Biochemist: The target is a bacterial peptidase A2 domain-containing protein.

Target sequence: MNFPYFKIPALDPNRKWISRPVIPIRIYGPIDNIAIDALIDSGADISLFNLEIGKRLGLDFSDSQIENFLGIGGDGIAAYIYEIEVKILGMPNSIKIKAGFADSPNVIAILGQEDFFDAYRIKFEKYRNIIEINPVSRR

Starting nanobody, numbered sequentially: QVQLVESGGGLVQAGGSLRLSCAASGSIFNIRLMGWYRQAPGKQRELVAAIYPGRGIYYADSVKGRFTLSRDNAKNTVYLQMNSLKPEDTAVYYCNVEARKEYWGQGTQVTVSS

Backbone model:
Amino acid sequence: MNFPYFKIPALDPNRKWISRPVIPIRIYGPIDNIAIDALIDSGADISLFNLEIGKRLGLDFSDSQIENFLGIGGDGIAAYIYEIEVKILGMPNSIKIKAGFADSPNVIAILGQEDFFDAYRIKFEKYRNIIEINPVSRR
Amino acid sequence: QVQLVESGGGLVQAGGSLRLSCAASGSIFNIRLMGWYRQAPGKQRELVAAIYPGRGIYYADSVKGRFTLSRDNAKNTVYLQMNSLKPEDTAVYYCNVEARKEYWGQGTQVTVSS
């Protein structure tokens, strides 16, 4: 399955836009499910979502494990760990991933290495404006 | 509430054409995907073609160059023009819209005879 890169306005006034490897997903929680755009980030160890997304889904963080993640510049981001179900829009099946939910304005939605990159073969062809994603046959 | 109504399926000879239509009975806001899946007997449902608003149009490799997906924004209708049909295209075709909620049509049969 192929996705185009997501175009956003460039900060540089000499360019119209920049392209990011962003895909549409649906996240499922106990009381709700929501569709969002998520960045595919091979440099992230786990998937990270804003805590407000978790609250909308009805996640109960009272028993959740808290982990710290090192940011750029050495500052940590505290995140509540939860297992969630995620579907890439246009794929027939969802997968379960372990994800962090962080109360940080810099965290919106990131798909990281753990579980997500285990479930899909991902090919980045930015020069063709193509992200190719296919499920692995044995997951 | 809102329902998707599919039409345009039927029986056609190989090499022929069909045009599928999917109309929403009401307004759907903040659409992230609209398109068509298909499912043949004994097979998994697969995405055939989809519009990702603001991003572009996806086609499965098996239908590229033969199928064309288009949208009439004024009528909240999506069309699948299917040309050069093959027996392998025989399936139930489902309209899908992904927005705040997931919307699915009931399916329309396409049968391509050799």
């Amino acid at each position: 399955m192929n996705f185009p890169y997501f175009k956003i306005p460039a900060l540089d006034p000499n360019r119209k836009w920049i392209s990011r490897p962003v895909i549409p997903i649906r996240i499922y929680g106990p009381i709700d499910n929501i569709a969002i755009d998520a960045l595919i980030d091979s440099g992230a160890d786990i998937s990270l979502f804003n805590l407000e997304i978790g609250k909308r889904l009805g996640l109960d963080f009272s028993d959740s494990q808290i982990e710290n993640f090192l940011g750029i510049g050495g500052d940590g981001i505290a995140a509540y760990i939860y297992e969630i179900e995620v579907k890439i829009l246009g794929m027939p099946n969802s997968i379960k991933i372990k994800a962090g939910f962080a109360d940080s304005p810099n965290v919106i939605a990131i798909l990281g290495q753990e579980d997500f990159f285990d479930a899909y073969r991902i090919k980045f062809e930015k020069y063709r404006n193509i992200i190719e994603i296919n499920p692995v046959s044995r997951r | 509430q809102v329902q998707l109504v599919e039409s345009g399926g039927g029986l056609v000879q190989a090499g022929g054409s069909l045009r599928l239509s999917c109309a929403a009975s009401g307004s759907i806001f903040n659409i992230r995907l609209m398109g068509w899946y298909r499912q043949a007997p004994g097979k998994q449902r697969e995405l055939v073609a989809a519009i990702y608003p603001g991003r572009g149009i996806y086609y499965a490799d098996s239908v590229k160059g033969r199928f064309t997906l288009s949208r009439d924004n004024a009528k909240n209708t999506v069309y699948l023009q299917m040309n050069s049909l093959k027996p392998e295209d025989t399936a139930v075709y489902y309209c899908n819209v992904e927005a705040r909620k997931e919307y699915w049509g009931q399916g329309t049969q396409v049968t391509v005879s050799s």

The structures and binding outcomes here all come from computation, not measurement.

Biochemist: What do Arg32Lys in the binder's CDR1 and Tyr52Lys in CDR2 do together?

Structural biologist: They are predicted to diminish binding sharply, so the starting design remains our reference. There, Arg32 forms a salt bridge with target Asp37 and lies against Ala35, Ile36 and Leu89, while Tyr52 covers target Phe3 and Pro24. Lysine may suit those nonpolar surfaces poorly, but the mutant has no reliable placement to check.

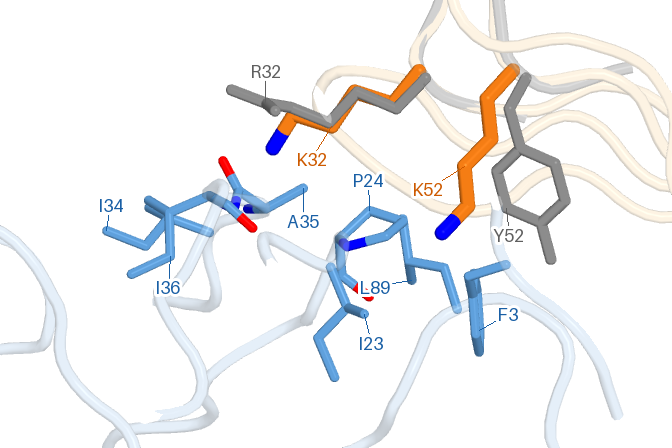
Arg32Lys and Tyr52Lys overlaid on the reference pose near target Phe3, Pro24 and Leu89, with old side chains gray, new ones orange and target residues blue. Each close-up shows one of several predicted models, with close polar atoms joined by dashes; the text follows the consensus of the predictions, so the two can differ.

Biochemist: And Tyr52Met with Glu98Gly in CDR3?

Structural biologist: That ranks far lower, with an uncertain pose. Methionine lacks the ring, and glycine cannot make Glu98's salt bridges to target Arg26 and Lys87. Either loss could matter.

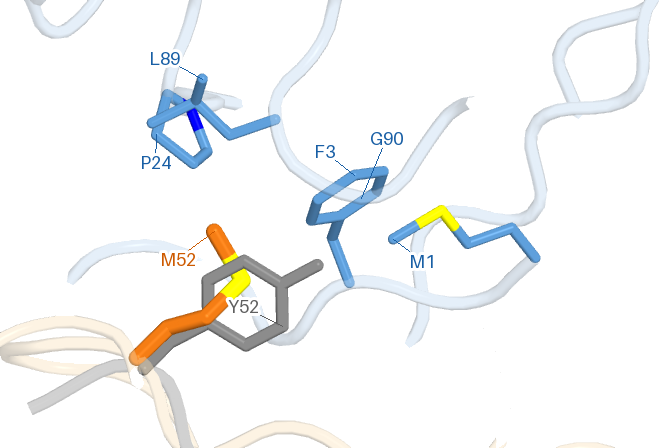
Tyr52Met overlaid on the reference pose beside target Phe3, Pro24 and Leu89.

Biochemist: How about Tyr52His with Lys101Tyr in CDR3?

Structural biologist: It underperforms badly in silico and finds no convincing position. Lys101 only grazes target Arg26, so I suspect the smaller, more polar histidine, though the swaps aren't separated.

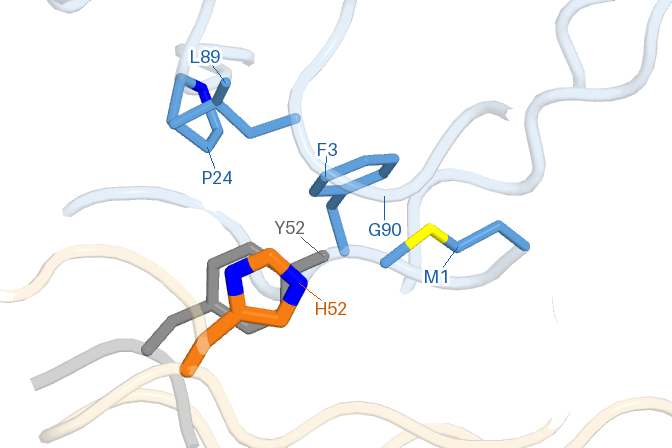
Tyr52His near target Phe3, Pro24 and Leu89.

Biochemist: Leu33Gln in CDR1 with Tyr58Leu in CDR2?

Structural biologist: The pair is predicted to be harmful, and its pose is doubtful. Leu33 rests against target Leu89, and Tyr58 against target Met1 and Asn2. Added polarity at the first site or the missing ring at the second could be responsible.

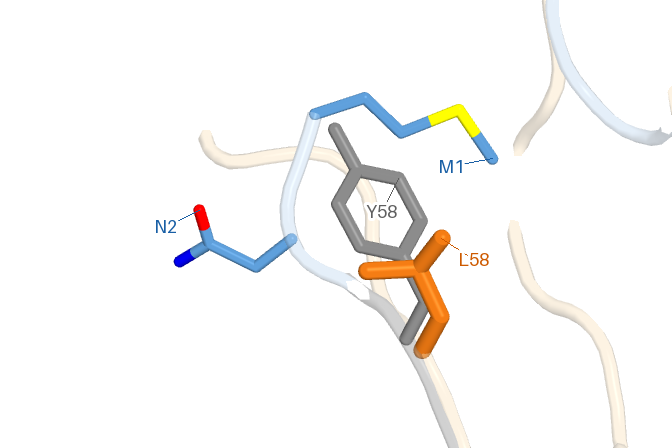
Tyr58Leu beside target Met1 and Asn2.

Biochemist: What about Tyr58Thr alone?

Structural biologist: It ranks much lower, with no dependable pose. This single swap shows that Tyr58 matters, probably because its broad ring covers the target's N-terminus in a way short threonine cannot.

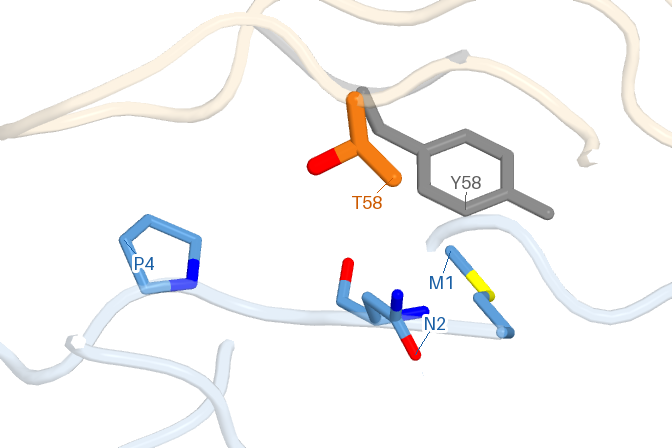
Tyr58Thr overlaid on the reference pose near target Met1, Asn2 and Pro4.

Biochemist: Arg32Tyr with Glu102Leu in CDR3?

Structural biologist: Together they are predicted to be very harmful. The complex is unresolved, but neither replacement can keep its predecessor's salt bridge: Arg32's to target Asp37, or Glu102's to target Lys87. I can't divide the blame.

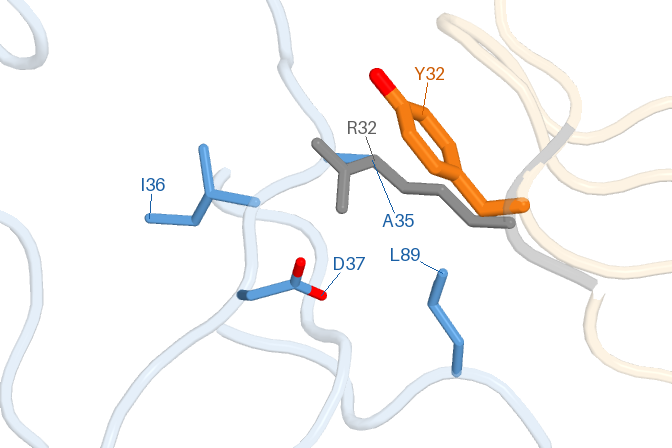
Arg32Tyr overlaid on the reference pose beside target Ala35, Ile36, Asp37 and Leu89.

Biochemist: And Tyr52Phe with Arg100Asp in CDR3?

Structural biologist: This mutant outperforms the reference in silico and replaces it. Phe52 gives up tyrosine's hydrogen bond to the target's Leu89 backbone, but nestles among Met1, Phe3, Pro24 and Leu89, a fitting home for a nonpolar ring. Asp100 loses arginine's salt bridge to target Asp32 and its hydrogen bonds to Arg26 and Asn33, merely brushing Arg26. Negative charge may suit that neighbor, but neither swap can claim the gain alone.

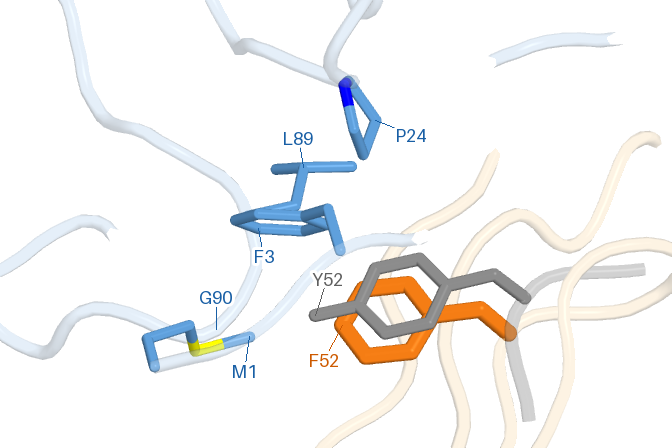
Tyr52Phe among target Met1, Phe3, Pro24 and Leu89.

Biochemist: What does Arg32Trp do on that background?

Structural biologist: It is predicted to boost binding, and we carry it forward. Tryptophan loses the salt bridge but still touches target Ala35, Ile36, Asp37 and Leu89, and now reaches Pro24. Binder Arg55 takes over pairing with Asp37, while losing a hydrogen bond to the target's Pro4 backbone. The indole plausibly covers more nonpolar surface without leaving Asp37 unpartnered.

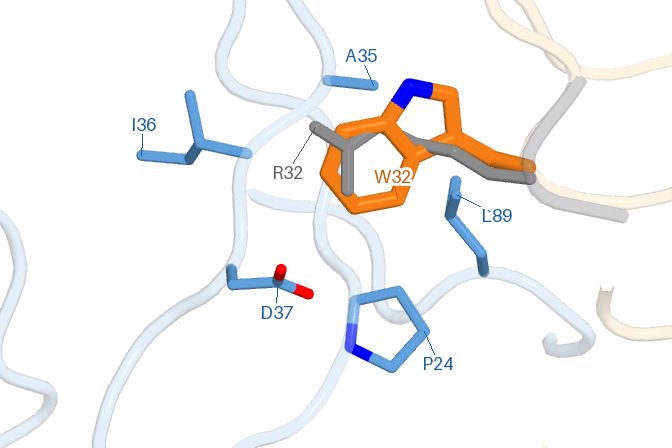
Arg32Trp against target Pro24, Ala35, Ile36, Asp37 and Leu89.

Biochemist: Then Phe52Tyr with Asp100Tyr?

Structural biologist: It ranks far below the reference. Tyr52 keeps the ring contacts and regains its hydrogen bond to target Leu89. Position 100 bonds through its backbone to target Arg26 both before and after. The contacts don't explain the drop.

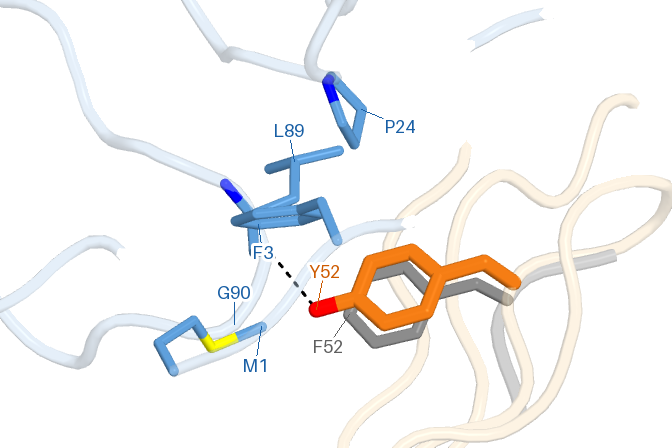
Phe52Tyr among target Met1, Phe3, Pro24 and Leu89.

Biochemist: Ala99Leu, in CDR3?

Structural biologist: That is predicted to be harmless but no real help, so alanine stays. Both residues hydrogen-bond to target Arg26 through their backbone, which may explain the tolerance. A new salt bridge from binder Lys101 to target Asp32 brings no evident benefit.

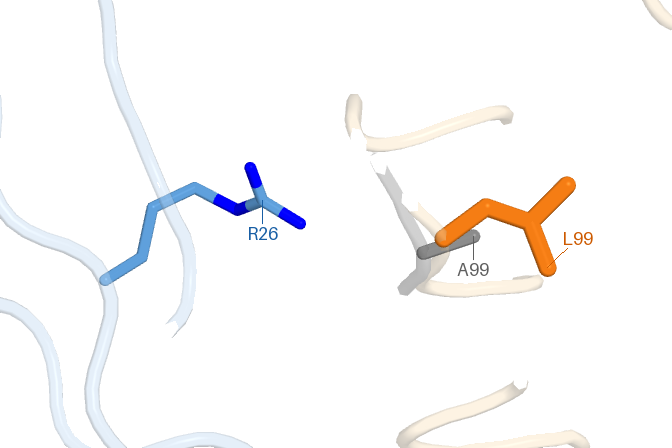
Ala99Leu beside target Arg26.

Biochemist: What about Arg55Met in CDR2 with Glu98Val?

Structural biologist: The mutant underperforms heavily in silico and cannot be placed with confidence. Arg55 lies along target Pro4, Phe6 and Pro24, bonds to the Val22 backbone and pairs with Asp37. Glu98 pairs with target Arg26 and Lys87. Nonpolar replacements cannot supply those charge pairs.

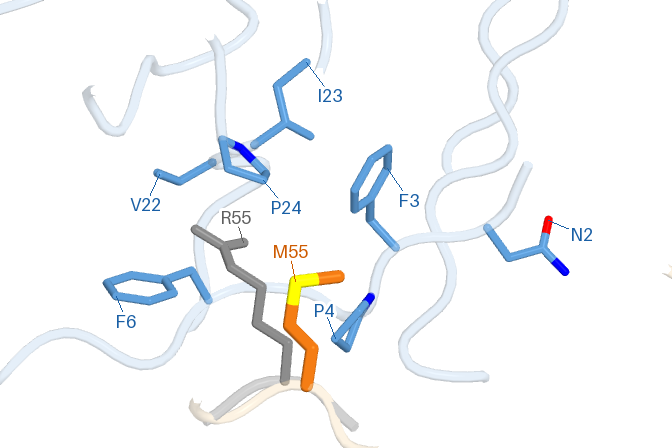
Arg55Met overlaid on the reference pose near target Pro4, Phe6, Val22 and Pro24.

Biochemist: And Arg55Met with Lys101Ala?

Structural biologist: Predicted binding is greatly diminished. Met55 retains only target Pro4, and binder Glu102 loses touch with target Tyr28. Ala101 gains a backbone hydrogen bond to target Arg26, which lysine scarcely contacted, so losing Arg55's network seems the likelier cause.

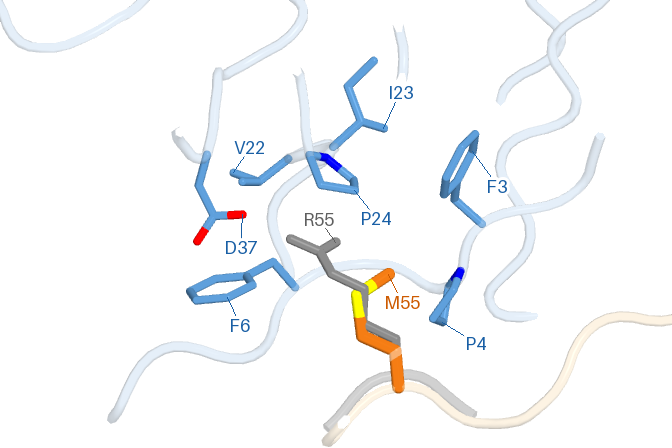
Arg55Met near target Pro4, Phe6, Val22 and Asp37.

Biochemist: Leu33Met with Gly54Arg in CDR2?

Structural biologist: This ranks higher and becomes the reference. Met33 keeps target Leu89 and extends to Gly90. Arg54 leans on target Phe6, where glycine had no lasting contact, and binder Arg55 adds target Ile23. Both longer side chains appear to widen the interface, though their contributions aren't isolated.

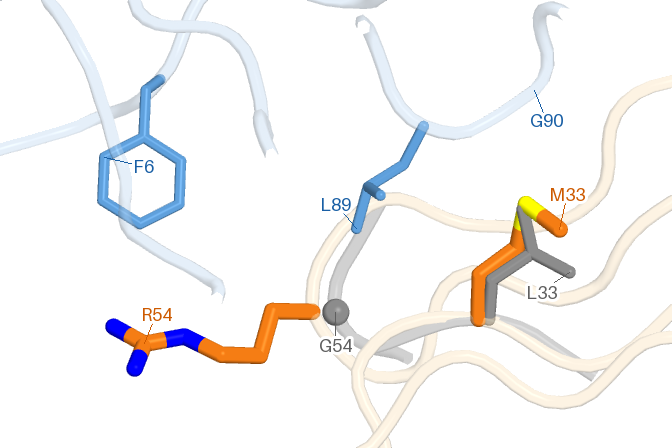
Leu33Met and Gly54Arg with target Phe6, Leu89 and Gly90.

Biochemist: How does Arg55Phe with Glu98Val fare?

Structural biologist: It is predicted to be severely harmful, with no trustworthy pose. A ring might suit the target's prolines, but cannot bond to Val22 or pair with Asp37 as arginine does. Valine again removes the charge facing target Arg26 and Lys87.

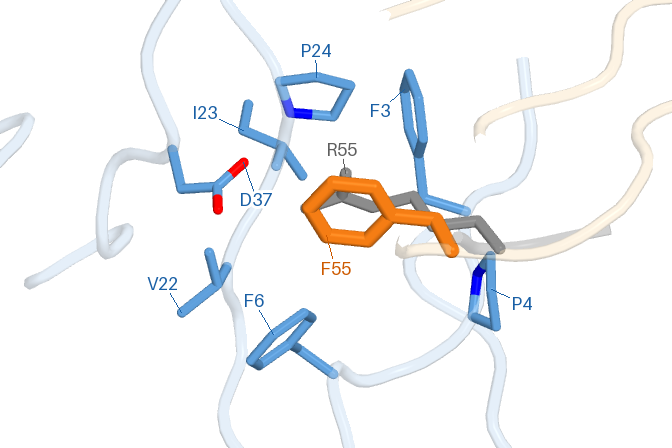
Arg55Phe near target Pro4, Phe6, Pro24 and Asp37.

Biochemist: Phe52Val with Arg54Lys?

Structural biologist: They rank far lower. Neither new residue holds a stable contact: valine seems too short for the target's Met1, Phe3, Pro24 and Leu89 patch, and lysine lets go of Phe6. Binder Tyr37, in the framework, also loses target Met91.

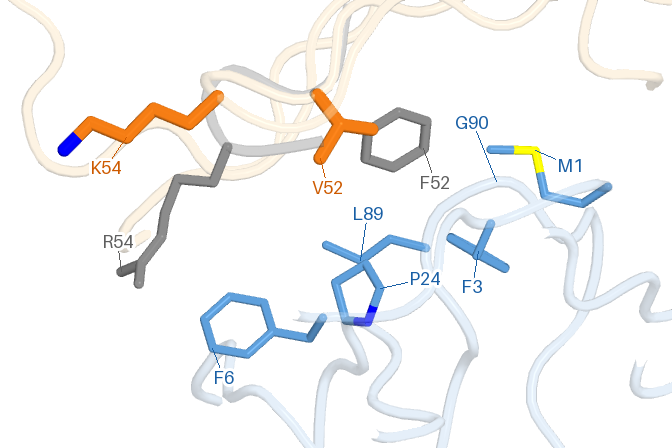
Phe52Val and Arg54Lys near target Phe3, Phe6, Pro24 and Leu89.

Biochemist: What about Lys101Pro?

Structural biologist: Proline is predicted to diminish binding steeply. Both residues only skim target Arg26, so contacts offer no explanation. Its rigid backbone might strain the CDR3 stretch that engages that arginine.

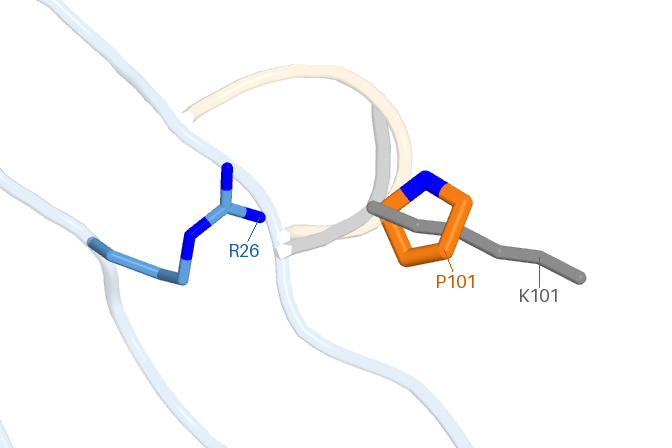
Lys101Pro beside target Arg26.

Biochemist: And Lys101Arg?

Structural biologist: It ranks about level, and lysine stays. Arginine keeps the charge and the same marginal contact with target Arg26, consistent with backbone shape mattering more here than side-chain contacts.

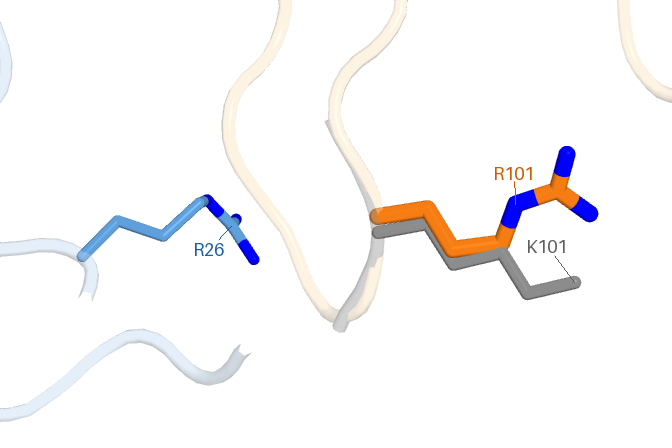
Lys101Arg beside target Arg26.

Biochemist: What happens with Trp32Phe?

Structural biologist: It underperforms in silico. Phenylalanine touches the same target residues, and binder Arg54 gains a backbone hydrogen bond with target Lys7. However, binder Tyr37 loses its contact with target Gly90 and its hydrogen bonds to the Gly90 and Met91 backbone. The smaller ring may shift how the nanobody sits.

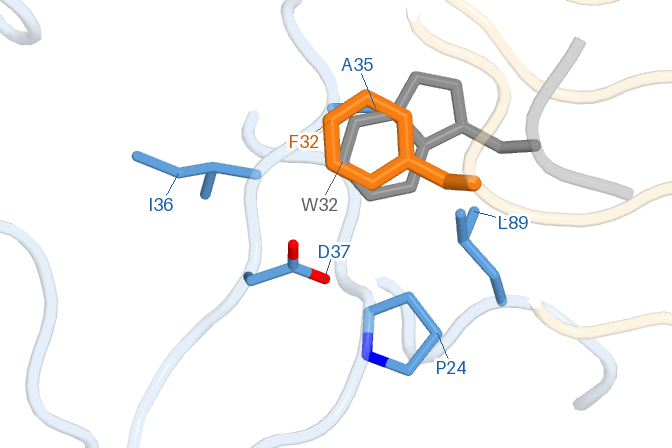
Trp32Phe against target Pro24, Ala35, Ile36, Asp37 and Leu89.

Biochemist: Which design is best overall?

Structural biologist: The one carrying Arg32Trp, Leu33Met, Tyr52Phe, Gly54Arg and Arg100Asp. It ranks far above the start, with a confidently predicted interface.

Its sequence: QVQLVESGGGLVQAGGSLRLSCAASGSIFNIWMMGWYRQAPGKQRELVAAIFPRRGIYYADSVKGRFTLSRDNAKNTVYLQMNSLKPEDTAVYYCNVEADKEYWGQGTQVTVSS

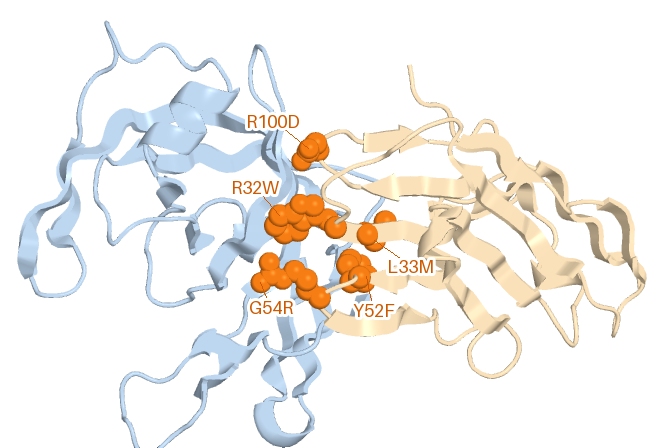
The whole final complex, with the target pale blue, the binder pale orange and side chains that differ from the start as orange spheres.

Biochemist: So what does this target want from a binder?

Structural biologist: The predictions favor nonpolar coverage around target Pro24 and Leu89, from binder Trp32, Met33 and Phe52. Binder Tyr58 covers the target's N-terminus, Arg54 meets Phe6, and Tyr37 holds the Gly90 and Met91 backbone. Complementary charges flank this core: binder Arg55 for target Asp37, and Glu98 and Glu102 for target Arg26 and Lys87. Positions 99 and 101 allow some variation.

They disfavor threonine at binder position 58, proline at 101 and shrinking Trp32 to phenylalanine. Small or charged residues at 52, and removing the charge at 55, 98 or 102, also look risky, although that evidence comes only from paired swaps.